Our target was a DUF4258 domain-containing protein, possibly just one domain of it. The site of interest lay along its N-terminal strand and flanking residues, with a neighbouring strand, a proline-rich loop and one side of a helix close by.

The target sequence: MSGVIAAVTVRAAQRAKDLGAEKDLEALRQELEQAPRLGVRLGPPRHDGTEVRKTRIEPRDGVPGLAVAYAHTPSPPPPTVAIVAVTPD

The starting binder, a 117-residue nanobody: QLQLVESGGGLVQAGGSLRLSCTASGSTIDMGWFRQGPGKEREFVAYIWSDGSSTYYADSVKGRFTISRDNAKNTLYLQMNSLKSEDTAVYYCAARVITEDALIKVWGKGTRVTVSS

Modelled complex:
């Protein structure tokens, strides 16, 4: 069942733009819509069920590898993902 | 700052119908309804995607309530039919918006619905 809203915060989007990684971040946003738990969970869920997770965008021509932090909030519906930080490795 | 204003609440007899409205002052990713009955926790009622393509309902309201939106008016609706006494609650409009640092939920002030037997 699709129905996950995946969004990128304004700051994370600007960071990806500054790093030349806009297309890569958009591809990850779409991937997270299908698999919100693909990243590694950082610590236990918050009391509202929100999971802070980390994943990575692999380096490619002209674009460094990027560490990506996101928050996955599975309830209430619809579930959400918010990409909050993008950092070069 | 995003504002959400609900209207349409009131007193209605069991079995009756009521239509709630919520007007948003700006753009949202999705909008939905929650409710809080006397002595209860706020609970999910329904959500609709910003493009109107998908809807979700709590089991307790499926088949009786219909959520819809009019994007030209930035307005969310909840059509409530076959109302029951357990539907008595303050109904809250909610929306999700992207900010600088987060995806946040914004709440309206609520509109009261009382279903009398």
């Amino acid at each position: 069942m699709s129905g996950v809203i995946a969004a990128v915060t304004v700051r994370a989007a600007q960071r990806a733009k500054d790093l030349g990684a806009e297309k890569d971040l958009e591809a990850l946003r779409q991937e997270l819509e299908q698999a919100p738990r693909l990243g590694v969970r950082l610590g236990p869920p918050r009391h509202d069920g929100t999971e802070v997770r980390k994943t990575r965008i692999e380096p490619r021509d002209g674009v460094p590898g990027l560490a990506v932090a996101y928050a996955h909030t599975p309830s209430p519906p619809p579930p959400t993902v918010a990409i909050v930080a993008v950092t070069p490795d | 700052q995003l504002q959400l204003v609900e209207s349409g609440g009131g007193l209605v007899q069991a079995g009756g119908s009521l239509r709630l409205s919520c007007t948003a002052s700006g753009s949202t990713i999705d909008m939905g309804w929650f409710r809080q009955g006397p002595g209860k926790e706020r609970e999910f009622v329904a959500y609709i995607w910003s493009d109107g393509s998908s809807t979700y309902y709590a089991d307790s309201v499926k088949g009786r309530f219909t959520i819809s939106r009019d994007n030209a008016k930035n307005t969310l609706y909840l059509q409530m039919n076959s109302l029951k006494s357990e539907d008595t609650a303050v109904y809250y409009c909610a929306a999700r918006v992207i900010t600088e640092d987060a995806l946040i939920k914004v709440w309206g002030k609520g509109t009261r619905v009382t279903v009398s037997s």

Every structure and binding outcome here came from prediction, and none was measured. Residues are numbered sequentially along each chain, not by an antibody scheme.

We begin in the binder's third binding loop, CDR3, with aspartate 101 to tyrosine and leucine 103 to phenylalanine. The predicted consequence for complex formation was a loss. Neither the start nor this variant could be placed reliably on the target, so contacts offered no explanation, and the start stayed.

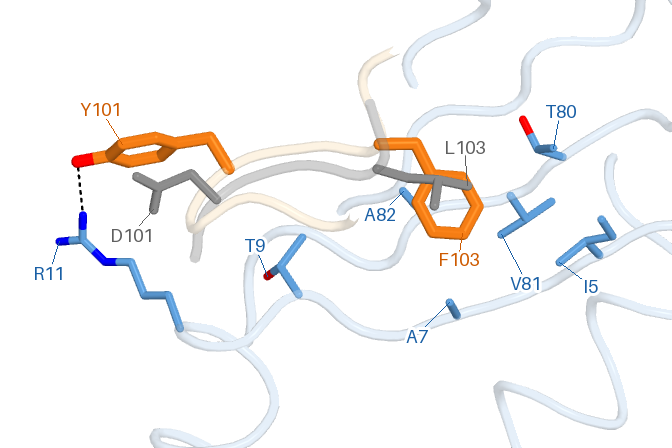
Aspartate 101 to tyrosine and leucine 103 to phenylalanine near target Ala7, Thr9, Arg11 and Thr80, with old side chains gray, new ones orange and target residues blue. Dashes in these pictures mark polar contacts in a single prediction; the description keeps to bonds found in a majority of the models.

Per the model, isoleucine 29 to alanine in CDR1, together with alanine 102 to serine in CDR3, probably lowered affinity. Again there was no trustworthy complex to inspect, and neither replacement could be blamed alone. Both were dropped.

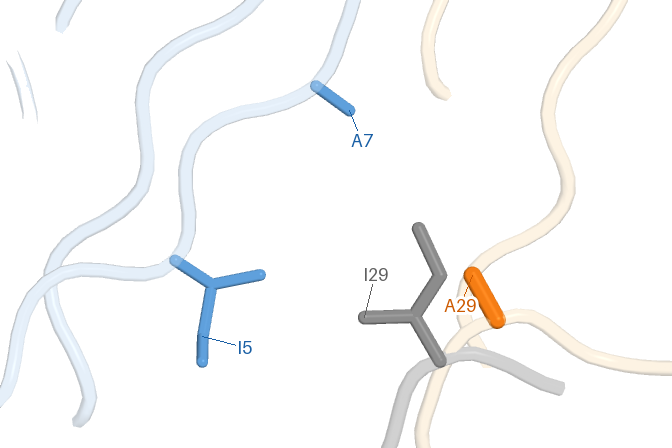
Isoleucine 29 to alanine, beside target Ile5 and Ala7.

Consider threonine 99 to isoleucine, in CDR3, which worsened predicted binding. It traded a hydroxyl for more hydrocarbon, but with the binder's placement still uncertain, we cannot say why that hurt. The start remained the best design so far.

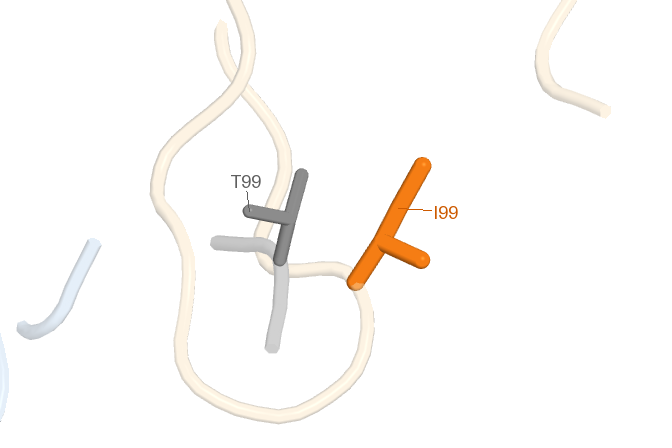
Threonine 99 to isoleucine, with the old binder laid onto the new pose and no target residue near enough to draw.

Following tryptophan 49 to tyrosine in CDR2 and arginine 96 to tryptophan in CDR3, the binder was predicted to bind far more strongly. Now a definite complex appeared. Tyr49 lay against the target's Glu33 and hydrogen-bonded to it, while Trp96 rested on target Ile5 and Pro78. A broad aromatic ring plausibly suited that nonpolar patch better than a charged arginine, though the replacements came together and must share the credit. Both were carried forward.

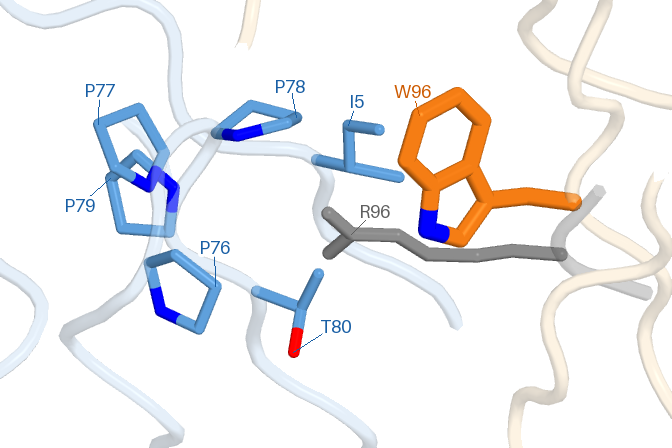
Arginine 96 to tryptophan, with target Ile5 and the stretch from Pro76 to Thr80.

As a result of alanine 102 to glycine, computed affinity fell sharply. Ala102 had only grazed the target's Thr9, yet without its methyl group the binder no longer had a reliable placement. So slight a contact hardly explains that; perhaps glycine loosened CDR3 in a way this particular design could not afford. Alanine stayed.

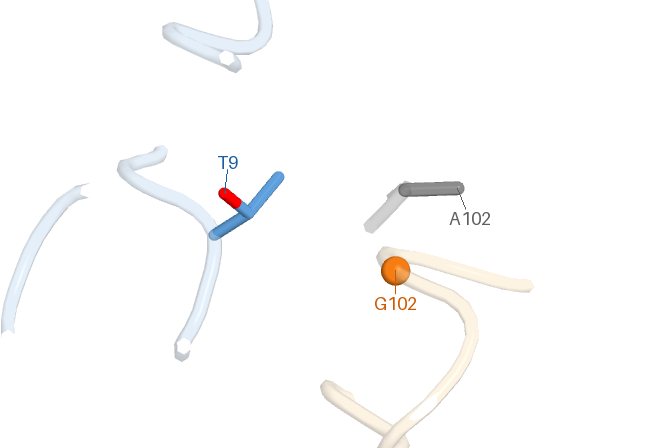
Alanine 102 to glycine near target Thr9, with the variant laid onto the earlier design's pose.

Next came isoleucine 29 to tyrosine, and its modelled effect on complex formation was a large gain. Isoleucine had just brushed target Ile5 and Ala7. Tyrosine lay along Ile5, Ala6 and Ala7 and hydrogen-bonded to the Ala6 backbone. An exposed strand offers both nonpolar side chains and polar backbone groups, and tyrosine can use both. That apparently outweighed the packing lost between binder Phe44 and target Pro78, and between binder Tyr49 and target Glu33. Tyr29 was kept.

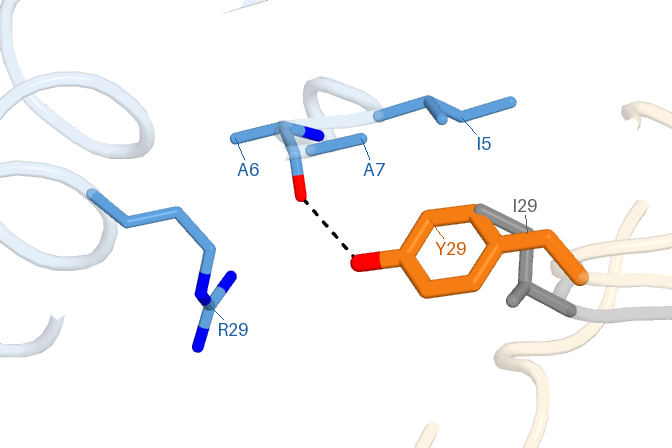
Isoleucine 29 to tyrosine, with the target's Ile5, Ala6, Ala7 and Arg29.

According to the model, isoleucine 98 to leucine, in CDR3, probably lowered affinity a great deal. Ile98 had sat snugly against target Ala7 and Thr9, whereas leucine only skimmed the stretch from Ala7 to Val10. Binder Tyr29 also lost its packing against target Ala6. These side chains are isomers, so shape seems to have mattered, and isoleucine was retained.

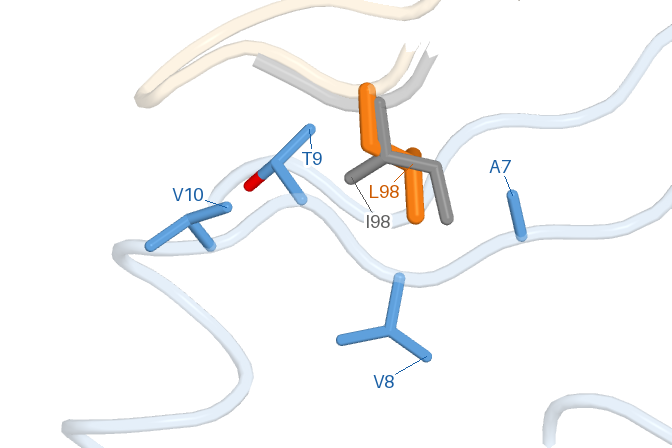
Isoleucine 98 to leucine, along target Ala7, Val8, Thr9 and Val10.

Take glutamate 100 to glutamine, further along CDR3, which left predicted binding about where it was. Both residues packed against target Val10 and used their backbone to hydrogen-bond with Thr9 and Arg11. Those contacts need no charge, which may explain the indifference. The best design so far kept glutamate.

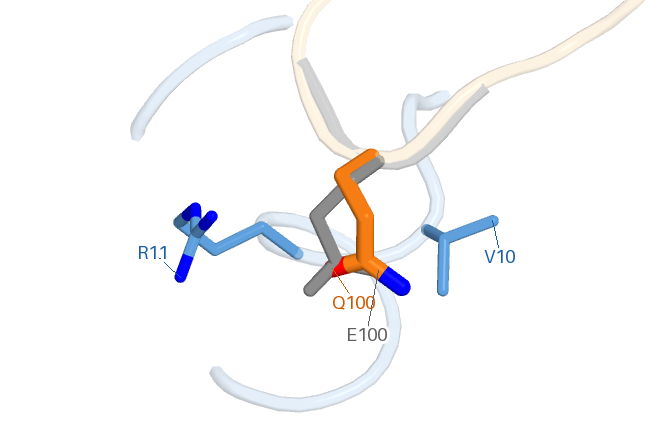
Glutamate 100 to glutamine, beside target Val10 and Arg11.

After serine 54 to arginine, in CDR2, the binder was expected to bind more strongly. Serine had made no consistent contact, while arginine just reached the target's Glu33, and binder Phe44 regained its packing against target Pro78. Attraction between opposite charges may have helped, although the direct contact was slight. Arg54 was carried forward.

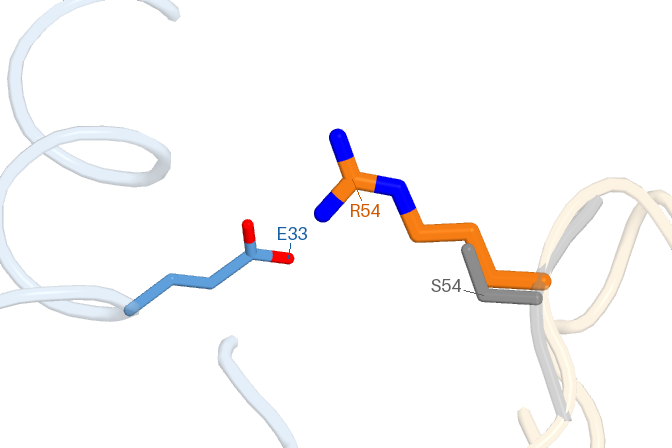
Serine 54 to arginine, with target Glu33.

With tryptophan 96 to phenylalanine, predicted affinity decreased steeply. The smaller ring still met target Ile5 and Pro78, and even added Thr80. The losses were elsewhere: binder Phe44 came away from target Pro77 and Pro78, and binder Tyr29 stopped packing against Ala6. The larger ring may therefore have held the binder at an angle that suited its other contacts. Tryptophan stayed.

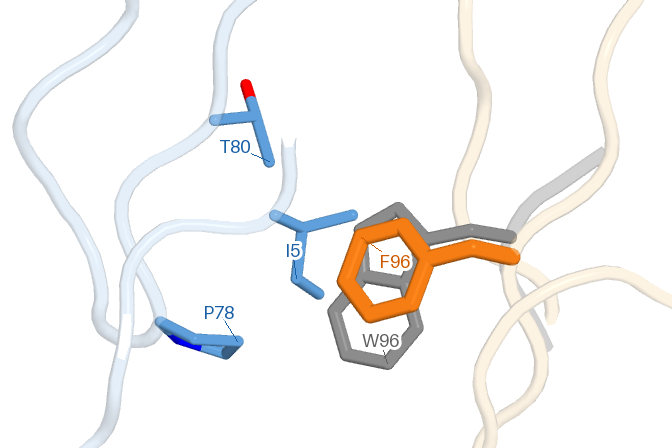
Tryptophan 96 to phenylalanine, among target Ile5, Pro78 and Thr80.

For aspartate 30 to alanine, in CDR1, the computed consequence for binding was a gain. Aspartate had pressed against target Ile5, which alanine scarcely reached. But binder Tyr49 now packed against target Ile5 and Glu33 and hydrogen-bonded to the Ala6 backbone. Removing a charge beside a hydrophobic side chain plausibly helped, and may have made room for that tyrosine. This became the best design so far.

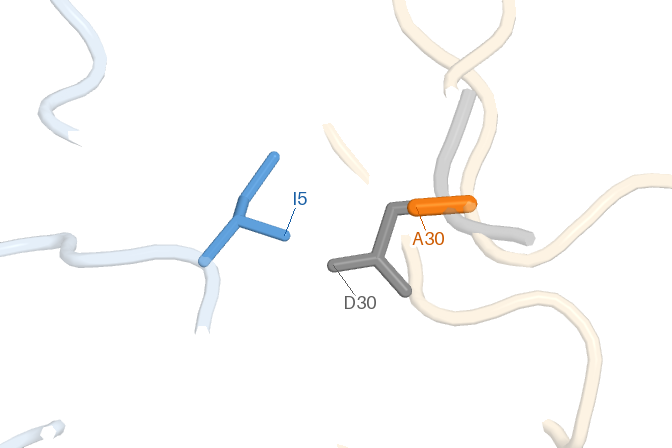
Aspartate 30 to alanine, next to target Ile5.

Per the model, tyrosine 47 to glutamate, just before CDR2, combined with glutamate 100 to aspartate, probably did little to affinity. Position 47 kept its packing against target Gly3 and Ile5, but lost Pro78 and its hydrogen bonds to the Gly3 and Val4 backbone. Asp100 kept the backbone hydrogen bonds and exchanged packing against target Val10 and Arg11 for a salt bridge to Arg11. Meanwhile, binder Ala30, Tyr49 and Arg54 gained contacts with target Ile5, Val4 and Gly3, respectively. Gains and losses may have cancelled, and neither replacement was adopted.

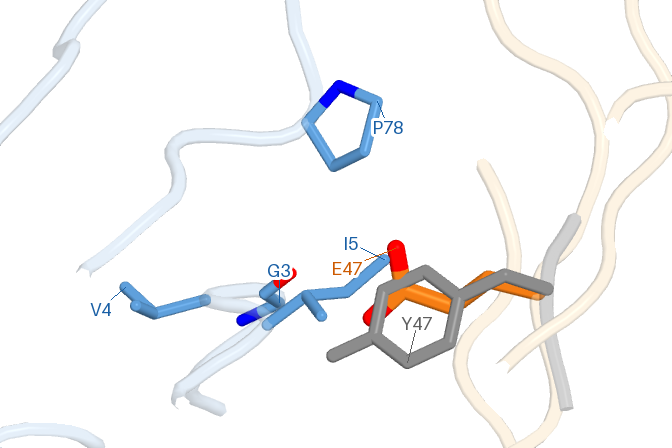
Tyrosine 47 to glutamate, with target Gly3, Val4, Ile5 and Pro78.

Now consider tyrosine 49 to leucine, which left modelled binding roughly unchanged. Tyrosine's packing and hydrogen bonds, involving target Ile5, Ala6 and Glu33, disappeared, and leucine made no lasting contact. Binder Tyr47 also lost its hydrogen bond to target Val4. The contacts do not explain this tolerance, a reminder that a well-connected residue can be dispensable. Tyr49 remained.

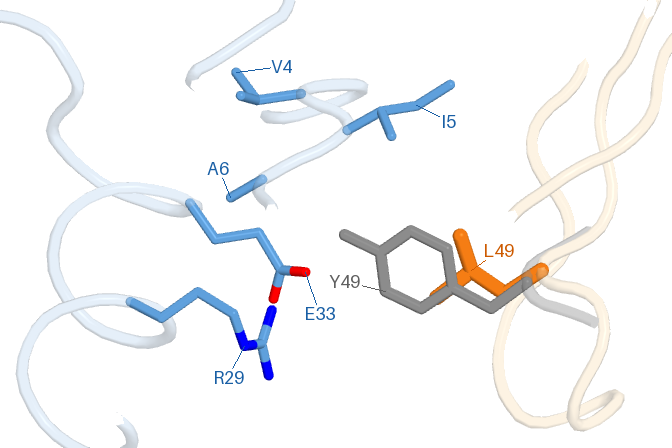
Tyrosine 49 to leucine, near the target's Val4, Ile5, Ala6, Arg29 and Glu33.

Following isoleucine 98 to tyrosine, the binder was predicted to bind far more weakly. The ring lay against target Val8 and Val10 instead of Ala7 and Thr9. Binder Glu100 lost its backbone hydrogen bond to target Thr9, and binder Leu103 came off target Thr80. The bulky side chain seems to have shifted CDR3 along the strand, and it was not kept.

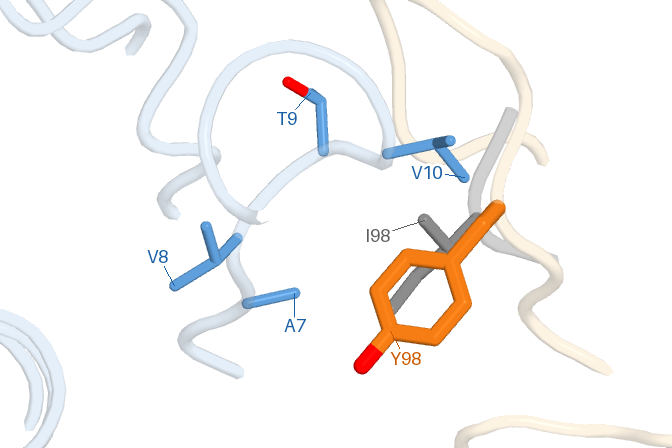
Isoleucine 98 to tyrosine, beside target Ala7 through Val10.

As a result of arginine 54 to threonine and alanine 102 to glycine, computed affinity held about level. Arg54 had by now formed a salt bridge with target Glu33, whereas threonine made no stable contact. Glycine grazed target Thr9, as alanine had. Recall that glycine was very costly earlier; perhaps the fuller interface now tolerated it, though this pair did not isolate its effect. Neither replacement was carried forward.

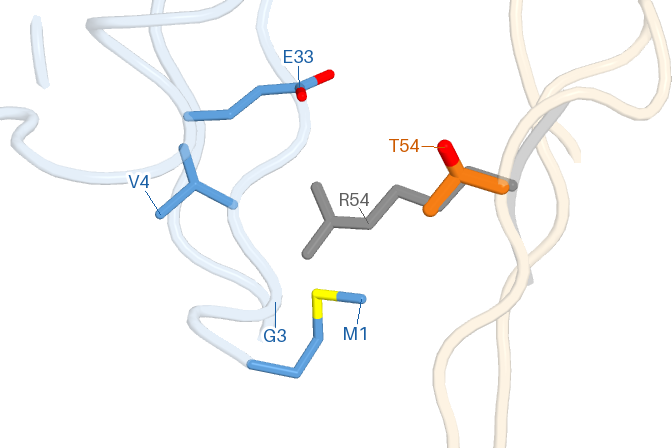
Arginine 54 to threonine, with target Met1, Gly3, Val4 and Glu33.

Pairing arginine 54 to threonine with isoleucine 98 to valine made essentially no difference to predicted complex formation. The salt bridge to target Glu33 went again, as did binder Tyr47's hydrogen bond to target Val4. Valine kept the packing against target Thr9 but not Ala7. Like isoleucine, and unlike leucine or tyrosine, valine branches at its beta carbon, which may be what this position required. The best design so far stood.

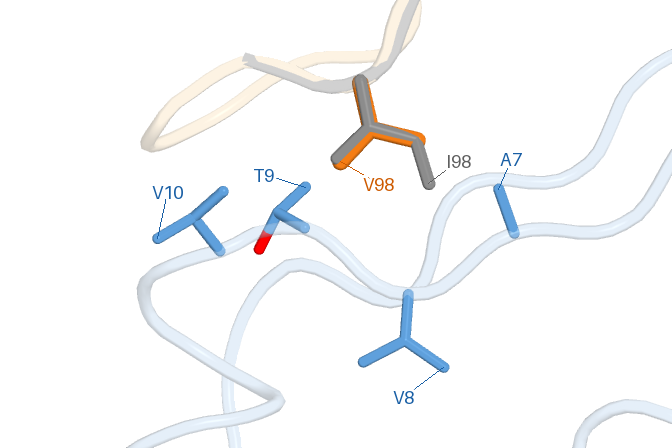
Isoleucine 98 to valine, along target Ala7, Val8, Thr9 and Val10.

The best design overall therefore carried isoleucine 29 to tyrosine, aspartate 30 to alanine, tryptophan 49 to tyrosine, serine 54 to arginine and arginine 96 to tryptophan. It ranked far above the start, with a confidently predicted interface.

Its sequence: QLQLVESGGGLVQAGGSLRLSCTASGSTYAMGWFRQGPGKEREFVAYIYSDGSRTYYADSVKGRFTISRDNAKNTLYLQMNSLKSEDTAVYYCAAWVITEDALIKVWGKGTRVTVSS

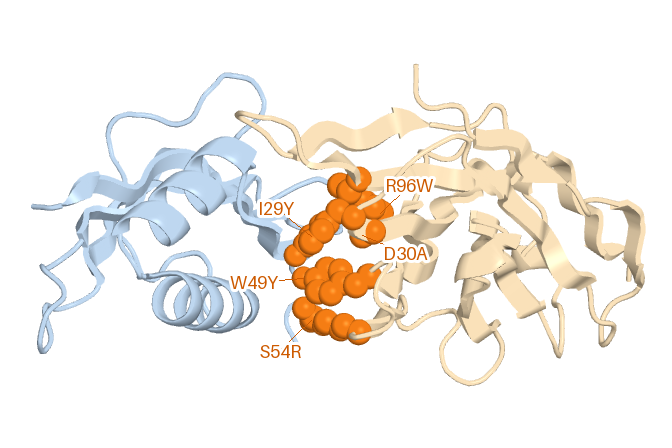
The whole final complex, with the target pale blue, the binder pale orange and side chains that differ from the start as orange spheres.

So what did this target want? The predictions favored aromatic cover for its N-terminal strand and proline-rich loop: binder Tyr29 along target Ile5 to Ala7, and binder Trp96 across Ile5 and Pro78, supported by the framework's Phe34 and Phe44. They favored a small, uncharged residue at binder position 30, a beta-branched hydrophobic one at 98, and a CDR3 backbone positioned to hydrogen-bond with target Thr9 to Arg11. Arginine at binder position 54 helped when introduced but was later replaceable in paired variants, and positions 47, 49 and 100 also tolerated the changes tried. What the predictions argued against was shrinking Trp96 to phenylalanine, putting leucine or tyrosine at 98, and, while the interface was less developed, glycine at 102.